# Substitutions in a minibinder against a Streptacidiphilus DUF4232 protein

The target was a DUF4232 domain-containing protein from Streptacidiphilus.

Target sequence: MTAAALLAGTTTQASAATPAAKPRPAARTAPVCAGAAQPNPIAVTLTGVRRGYVRGGGWATLRLTLHNRTRTVCGQLKPVLVYGARSRSLRVDALRLETRLSGRWRSVGVDAALGELAGEVGPRSGLSLRPGATAALTLRMRLTRSAPTGDWLSLAVAYAPLQTKPGKGAPSGTTQAWPVGVTNPLYFRVTGIVAGGHSR

Starting binder sequence: MLAAFIAAQLAAASGYSGFEGKSPEEALEEKLEGVEHKKPLKFIKYNLKKFKKDPWSDKEEVDSLIEIVDKAIKEVEEEEEE

Predicted structure:
Amino acid sequence: MTAAALLAGTTTQASAATPAAKPRPAARTAPVCAGAAQPNPIAVTLTGVRRGYVRGGGWATLRLTLHNRTRTVCGQLKPVLVYGARSRSLRVDALRLETRLSGRWRSVGVDAALGELAGEVGPRSGLSLRPGATAALTLRMRLTRSAPTGDWLSLAVAYAPLQTKPGKGAPSGTTQAWPVGVTNPLYFRVTGIVAGGHSR
Amino acid sequence: MLAAFIAAQLAAASGYSGFEGKSPEEALEEKLEGVEHKKPLKFIKYNLKKFKKDPWSDKEEVDSLIEIVDKAIKEVEEEEEE
């Protein structure tokens, strides 16, 4: 088994040692996850998106998983759920999101940009995944009566920290949340009230 | 068009408050500034190319975003040679 040795460090390569337990400014901000050698360091899945919803309906459950495909710890991962519509005019009041955390539903703030909606659906501190580990989140979503009808899509993105150098727009440099995993789009339709009981 | 905007959001979404009043191209250029390693940039390019094939995508818009990423990759490669 030596799974503990594989888990206790960068796996079995040179050392299984875990660094001393204290704040890690350099290791935390190094582009370990965002700069990993492989093109998809975090495998993200989103399931439970139905093919259709009636606006103003009840809650629908979703499941989001993140799997660390790297040989290093990926810390401060932030999963984000994104919605877009063909109308490209989504407003924040069209969508409610909640995450199941510690046995409770926690409201997720929904932001709008460029006609899209997004919410950070993980714990506020972020997620930390050892090499090969998977985290799963249970989510729920509801479309309000304000949601435009028509064609929509959803996808999920995992972000990890990426340190950038100083430049014209950022003289002191910054740590950015950088995408390290993304699902394929999942398409669905949003419809209005079911007339005469003939909904599909 | 929708997939192209989501791809731009992927590239720039690490700071949603920075999107107000900006085109997807402007938002992407801002987010790419100061990136020192080409692998994060190649991740974005890979996904833009994937989304370009989506029937909802505006191919000209996605191409313009890919061009921005390619410019950033080239700049990183030039700095690596120094």

All structures and binding outcomes described here were computed, not measured.

## p.Leu10Asn + p.Ala13Phe

In the starting binder, the initial running best, Leu10 of helix 1 rested on target Val182, and loop residue Ala13 grazed target Tyr159. The variant was predicted to bind worse and was dropped. Phe13 reached target Val80, Ala118 and Tyr159, while Asn10 met target Pro179 instead of Val182. Losing a hydrophobic side chain at position 10 may have outweighed the ring's gains.

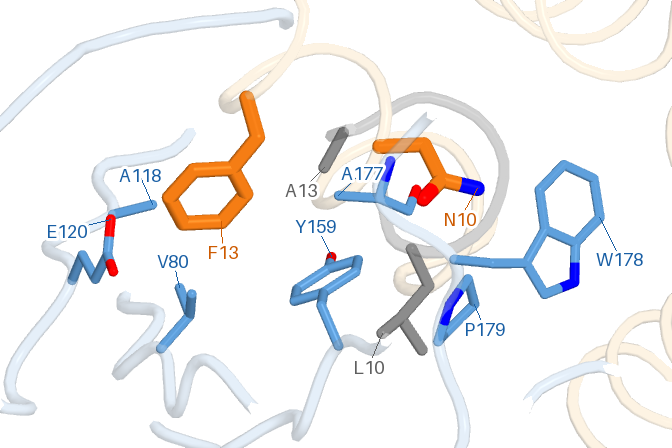
Binder p.Leu10Asn + p.Ala13Phe near target Val80, Tyr159 and Pro179, with the old binder overlaid on the new pose (old side chains gray, new orange, target residues blue). These views use one predicted model apiece and draw its polar contacts as dashes; only those that persist from model to model count as bonds in the text.

## p.Leu2Tyr + p.Glu36Gln

Binder loop residues Leu2 and Glu36 lay against target Gly84, Ala85 and Leu153, and target Lys165, respectively. Predicted affinity was essentially unchanged, so the starting design stayed. Tyr2 kept only target Leu153, and Gln36 still met target Lys165, suggesting that this contact did not require a negative charge.

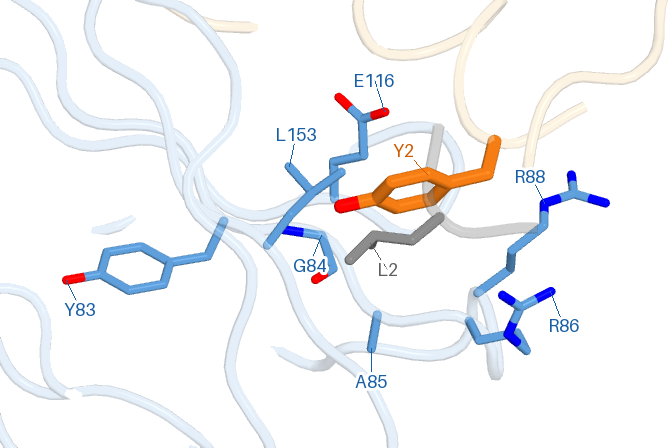
Binder p.Leu2Tyr with target Gly84, Ala85 and Leu153.

## p.Tyr16Ala + p.Lys22Met

Binder Tyr16, in a loop, contacted target Asp111 and Ala118, while Lys22 brushed target Leu114. The pair was computed to be neutral and was not kept. Ala16 met target Ala113, and Met22 remained peripheral. The tyrosine ring apparently contributed little.

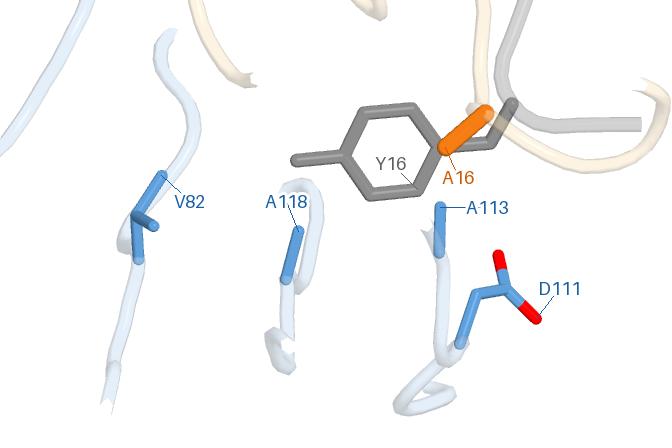
Binder p.Tyr16Ala with target Asp111, Ala113 and Ala118.

## p.Ile6Lys + p.Pro40Tyr

Binder Ile6 in helix 1 leaned on target Leu153 and Leu155, its backbone hydrogen-bonding to target Glu116. Pro40 in helix 3 nestled against target Gly35, Leu162 and Trp178, with a backbone hydrogen bond to the tryptophan. These substitutions were predicted to impair binding severely and were discarded. No reliable binding arrangement emerged. A charge facing leucines or a bulky ring in proline's niche could each explain this.

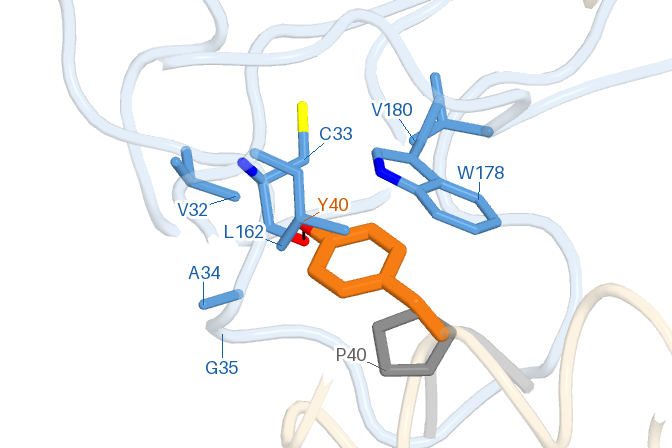
Binder p.Pro40Tyr with target Gly35, Leu162 and Trp178.

## p.Gln9Phe + p.Ser14Lys

Binder Gln9 in helix 1 skimmed target Glu116 and Tyr159, and loop residue Ser14 skimmed target Tyr159 and Ala177. The variant was predicted to bind about as well as the running best, which stayed. Phe9 covered target Val82, Val157 and Val182, and its backbone hydrogen-bonded to target Tyr159. Lys14 had no lasting partner. Contacts lost by binder Leu2 and Phe19 may have offset the gains.

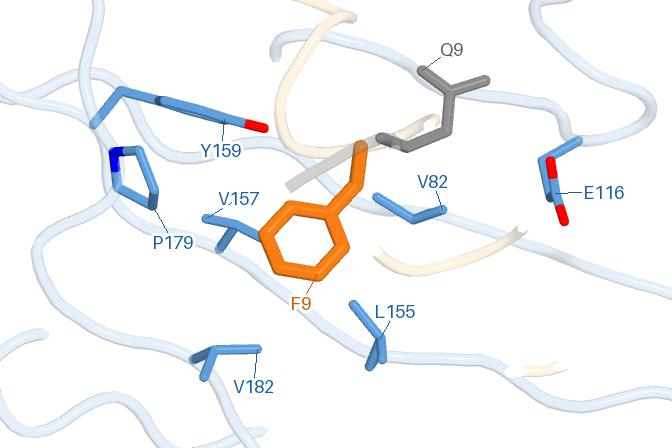
Binder p.Gln9Phe with target Val82, Val157, Tyr159 and Val182.

## p.Met1Asn + p.Gln9Leu

The binder's terminal Met1 rested on target Arg88, while Gln9 had only its glancing contacts with target Glu116 and Tyr159. Predicted affinity was higher, and this variant became the running best. The binder shifted, leaving Asn1 just touching target Arg86 and Leu9 just touching target Pro179. Such sparse contacts did not explain the gain, which may have come from the overall repositioning.

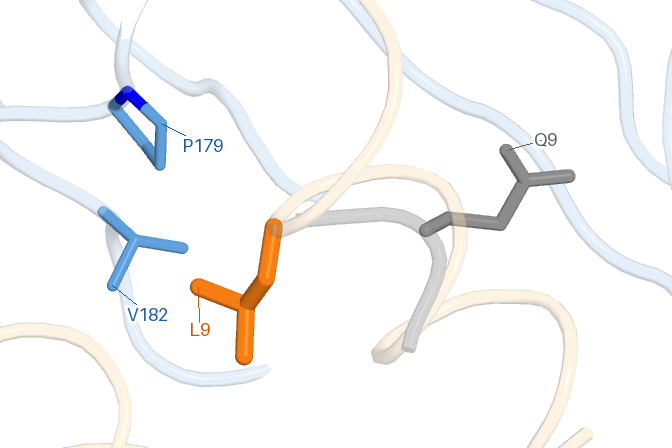
Binder p.Gln9Leu with target Pro179 and Val182, the old binder overlaid on the new pose.

## p.Lys39Val + p.Leu41Phe

In binder helix 3, Lys39 lay against target Gly35 and Leu41 against target Trp178. The pair was computed to be strongly unfavorable and was dropped. Val39 only grazed target Gly35 and Ala36, and although Phe41 still met the tryptophan, the binder moved and its Glu33 lost a hydrogen bond to target Gly169. The shorter valine or the bulkier ring may have unsettled the helix.

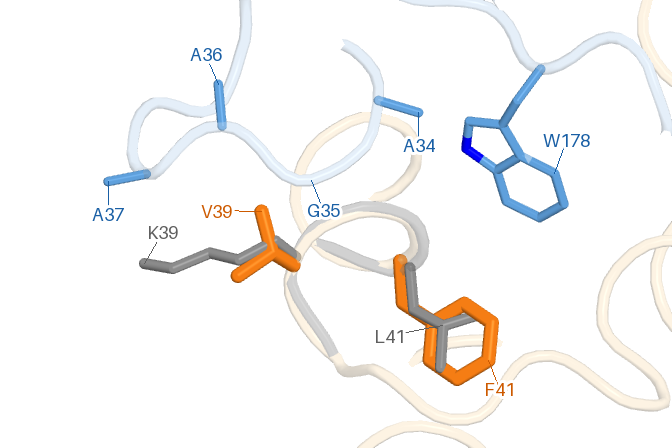
Binder p.Lys39Val + p.Leu41Phe with target Gly35, Ala36 and Trp178.

## p.Ala4Pro + p.Ala12Gly

Binder Ala4 in helix 1 contacted target Glu116 and hydrogen-bonded to it through the backbone, while loop residue Ala12 brushed target Ala177. These substitutions were expected to enhance affinity, and both joined the running best.

Pro4 lost the hydrogen bond but fitted against target Gly84, Glu116 and Leu153, while Gly12 stayed marginal. As the binder shifted, its Leu2 backbone bonded to target Arg88 and its Phe5 reached target Pro185. Proline often suits a helix's first turn and glycine its exit, so either may have helped seat helix 1.

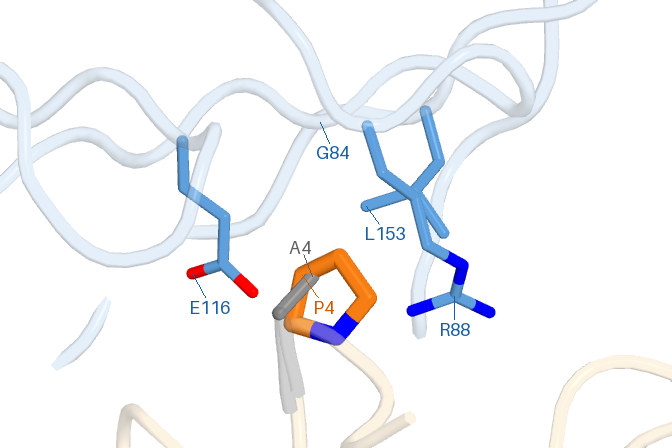
Binder p.Ala4Pro with target Gly84, Glu116 and Leu153.

## p.Gly12Phe + p.Pro40Ile

Binder Gly12 grazed target Tyr159 and Ala177, and Pro40 occupied its niche by target Gly35, Leu162 and Trp178. Predicted affinity was much lower, so neither substitution was kept. Phe12 found no stable partner, and Ile40 lost both target Gly35 and the hydrogen bond to target Trp178. The binder moved, forfeiting the recent gains at its Leu2 and Phe5. Proline's compact ring may matter more here than hydrophobicity alone.

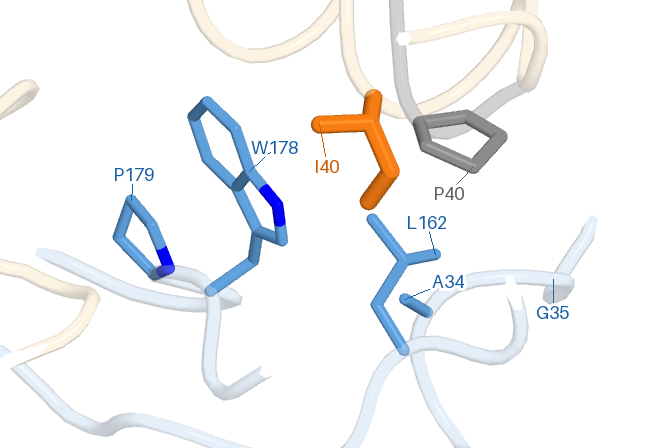
Binder p.Pro40Ile with target Gly35, Leu162 and Trp178.

## p.Ala11Asn + p.Asn47His

Binder loop residue Ala11 skimmed target Tyr159 and Ala177. Asn47 in helix 3 hydrogen-bonded to target Asn40 and lay against target Val182. The variant was predicted to bind worse and was set aside. Asn11 remained peripheral, while His47 kept the hydrogen bond but left the valine, perhaps fitting the space less well. Binder Leu2 and Phe5 also lost contacts.

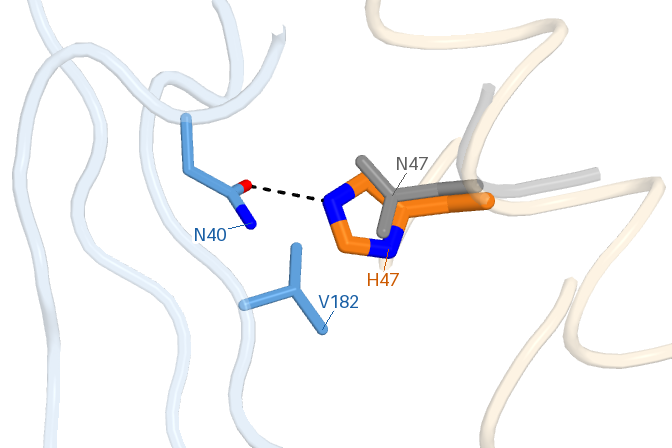
Binder p.Asn47His with target Asn40 and Val182.

## p.Leu41Tyr + p.Glu80Ala

Binder Leu41 leaned on target Trp178, whereas Glu80 in helix 4 had no persistent target contact. The pair was expected to reduce affinity sharply and was discarded. Neither new residue held the target, and binder Pro40 lost target Gly35. Together with the phenylalanine variant, this suggested that position 41 accommodates aromatic rings poorly, though neither ring was tested alone.

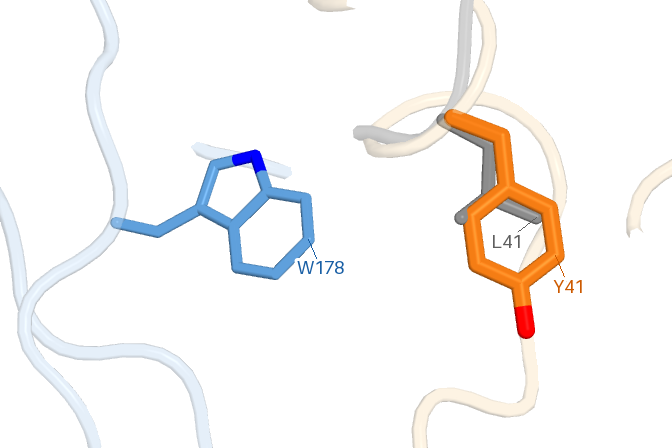
Binder p.Leu41Tyr with target Trp178.

## p.Asn1Trp + p.Phe43Trp

Binder Asn1 now rested on target Arg88. Phe43 in helix 3 spanned target Pro39, Asn40, Pro179, Val180 and Gly181. The substitutions were computed to be unfavorable, leaving the running best in place. Trp1 reached target Ala85, Arg86 and Leu153. Trp43 met target Gln38 and Pro39 and hydrogen-bonded to the backbone of target Ala36, but abandoned the target's Pro179–Gly181 strand, where it was probably too large.

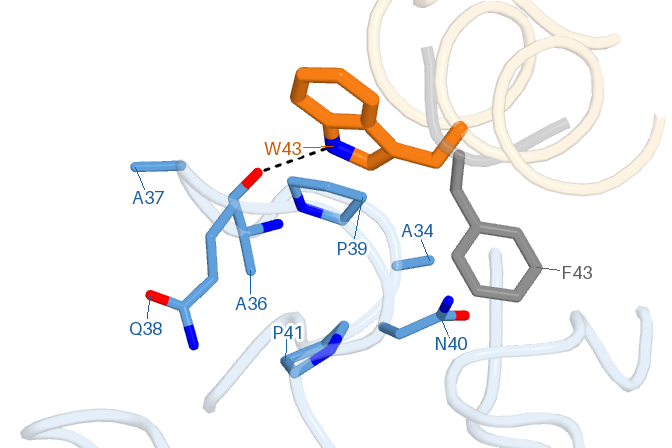
Binder p.Phe43Trp with target Ala36, Gln38 and Pro39.

## p.Ala8Leu + p.Asp54Gln

Binder Ala8 in helix 1 hydrogen-bonded through its backbone to target Tyr159, and loop residue Asp54 bonded to target Tyr187. This pair was predicted to impair binding and was not adopted. Both bonds survived, with Leu8 adding target Val82, Leu155 and Val157, and Gln54 adding target Pro185. However, binder Leu41 lost target Trp178 and binder Phe51 lost target Pro185, so the added bulk may have displaced more useful packing.

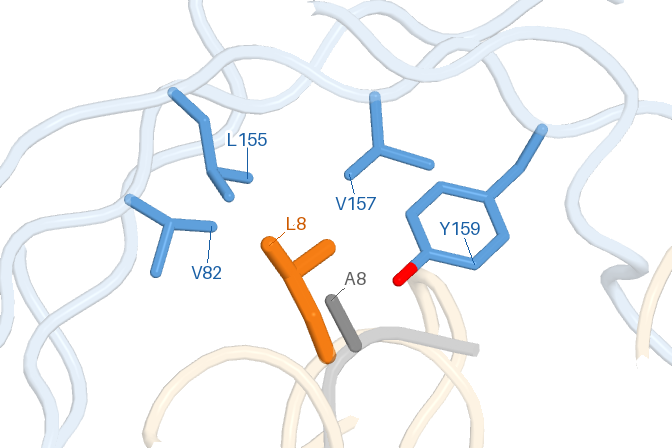
Binder p.Ala8Leu with target Val82, Leu155, Val157 and Tyr159.

## p.Val35Ile + p.Asn47Leu

Binder loop residue Val35 sat against target Leu162 and Trp178, while Asn47 linked target Asn40 and Val182. The variant was predicted to bind far worse and was dropped. Ile35 kept valine's partners. Leu47 contacted target Pro179 and Val182 but could not hydrogen-bond to target Asn40. Since histidine had kept only the bond, asparagine may suit this site by supplying both bonding and packing.

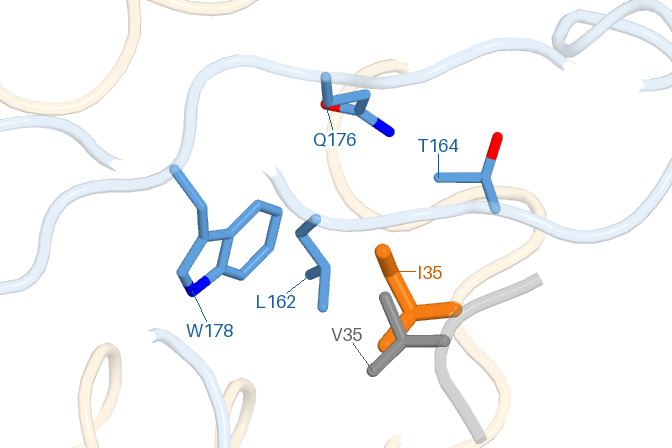
Binder p.Val35Ile with target Leu162 and Trp178.

## p.Gly12Phe + p.Gly34Glu

Binder Gly12 lightly touched target Tyr159 and Ala177, and loop residue Gly34 shared a backbone hydrogen bond with target Lys165. Predicted affinity fell steeply, and the running best stood. Phe12 contacted target Val80, Tyr159 and Ala177. Glu34 kept the backbone bond, met target Thr164 and hydrogen-bonded to target Gln176. Yet binder Phe5 lost target Leu153 and Pro185. Either loop may have needed glycine's conformational freedom.

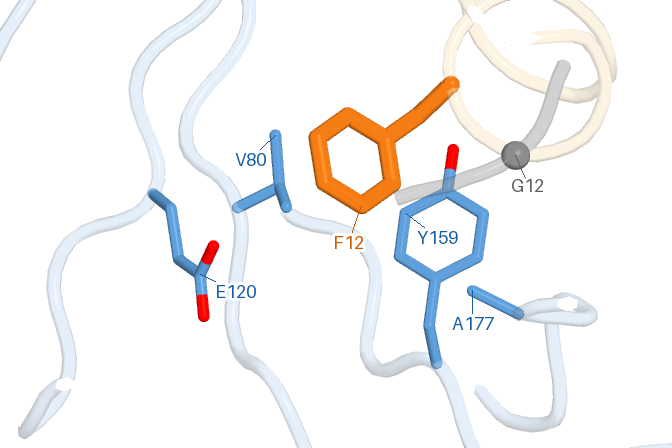
Binder p.Gly12Phe with target Val80, Tyr159 and Ala177.

## The final design

The best design carried p.Met1Asn + p.Ala4Pro + p.Gln9Leu + p.Ala12Gly. It was predicted to bind far better than the start, with a confidently modelled interface.

Final binder sequence: NLAPFIAALLAGASGYSGFEGKSPEEALEEKLEGVEHKKPLKFIKYNLKKFKKDPWSDKEEVDSLIEIVDKAIKEVEEEEEE

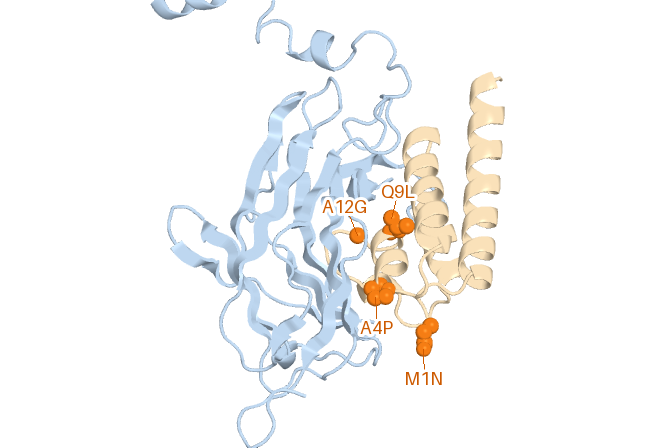
The final complex, with the target pale blue, the binder pale orange and side chains differing from the start as orange spheres.

## What this target wants from a binder

The predictions favor compact hydrophobic side chains around target Trp178 and Leu162, supplied by binder Leu32, Val35, Pro40, Leu41 and Ile44. Further along, they favor binder Phe43 over target Pro179–Gly181 and a small amide at position 47 between target Asn40 and Val182. Binder Lys50 and Asp54 add hydrogen bonds to target Asn184 and Tyr187, and the aromatic Phe51 and Trp56 cover target Pro185 and Leu153, respectively.

At the binder's N-terminal end, the predictions favor Pro4 and Phe5 against target Leu153, with small residues at positions 8 and 12. Binder positions 2, 14, 16, 22 and 36 appear more tolerant.

They disfavor replacing binder Pro40 or Asn47, aromatic rings at 12 or 41, and tryptophan at 43, and they warrant caution with a charge at 6 or the loss of Gly34. Because substitutions came in pairs, these preferences are inferences. Larger side chains often added local contacts without improving predicted binding, so the predictions favor preserving the fit of the whole interface over enlarging one patch.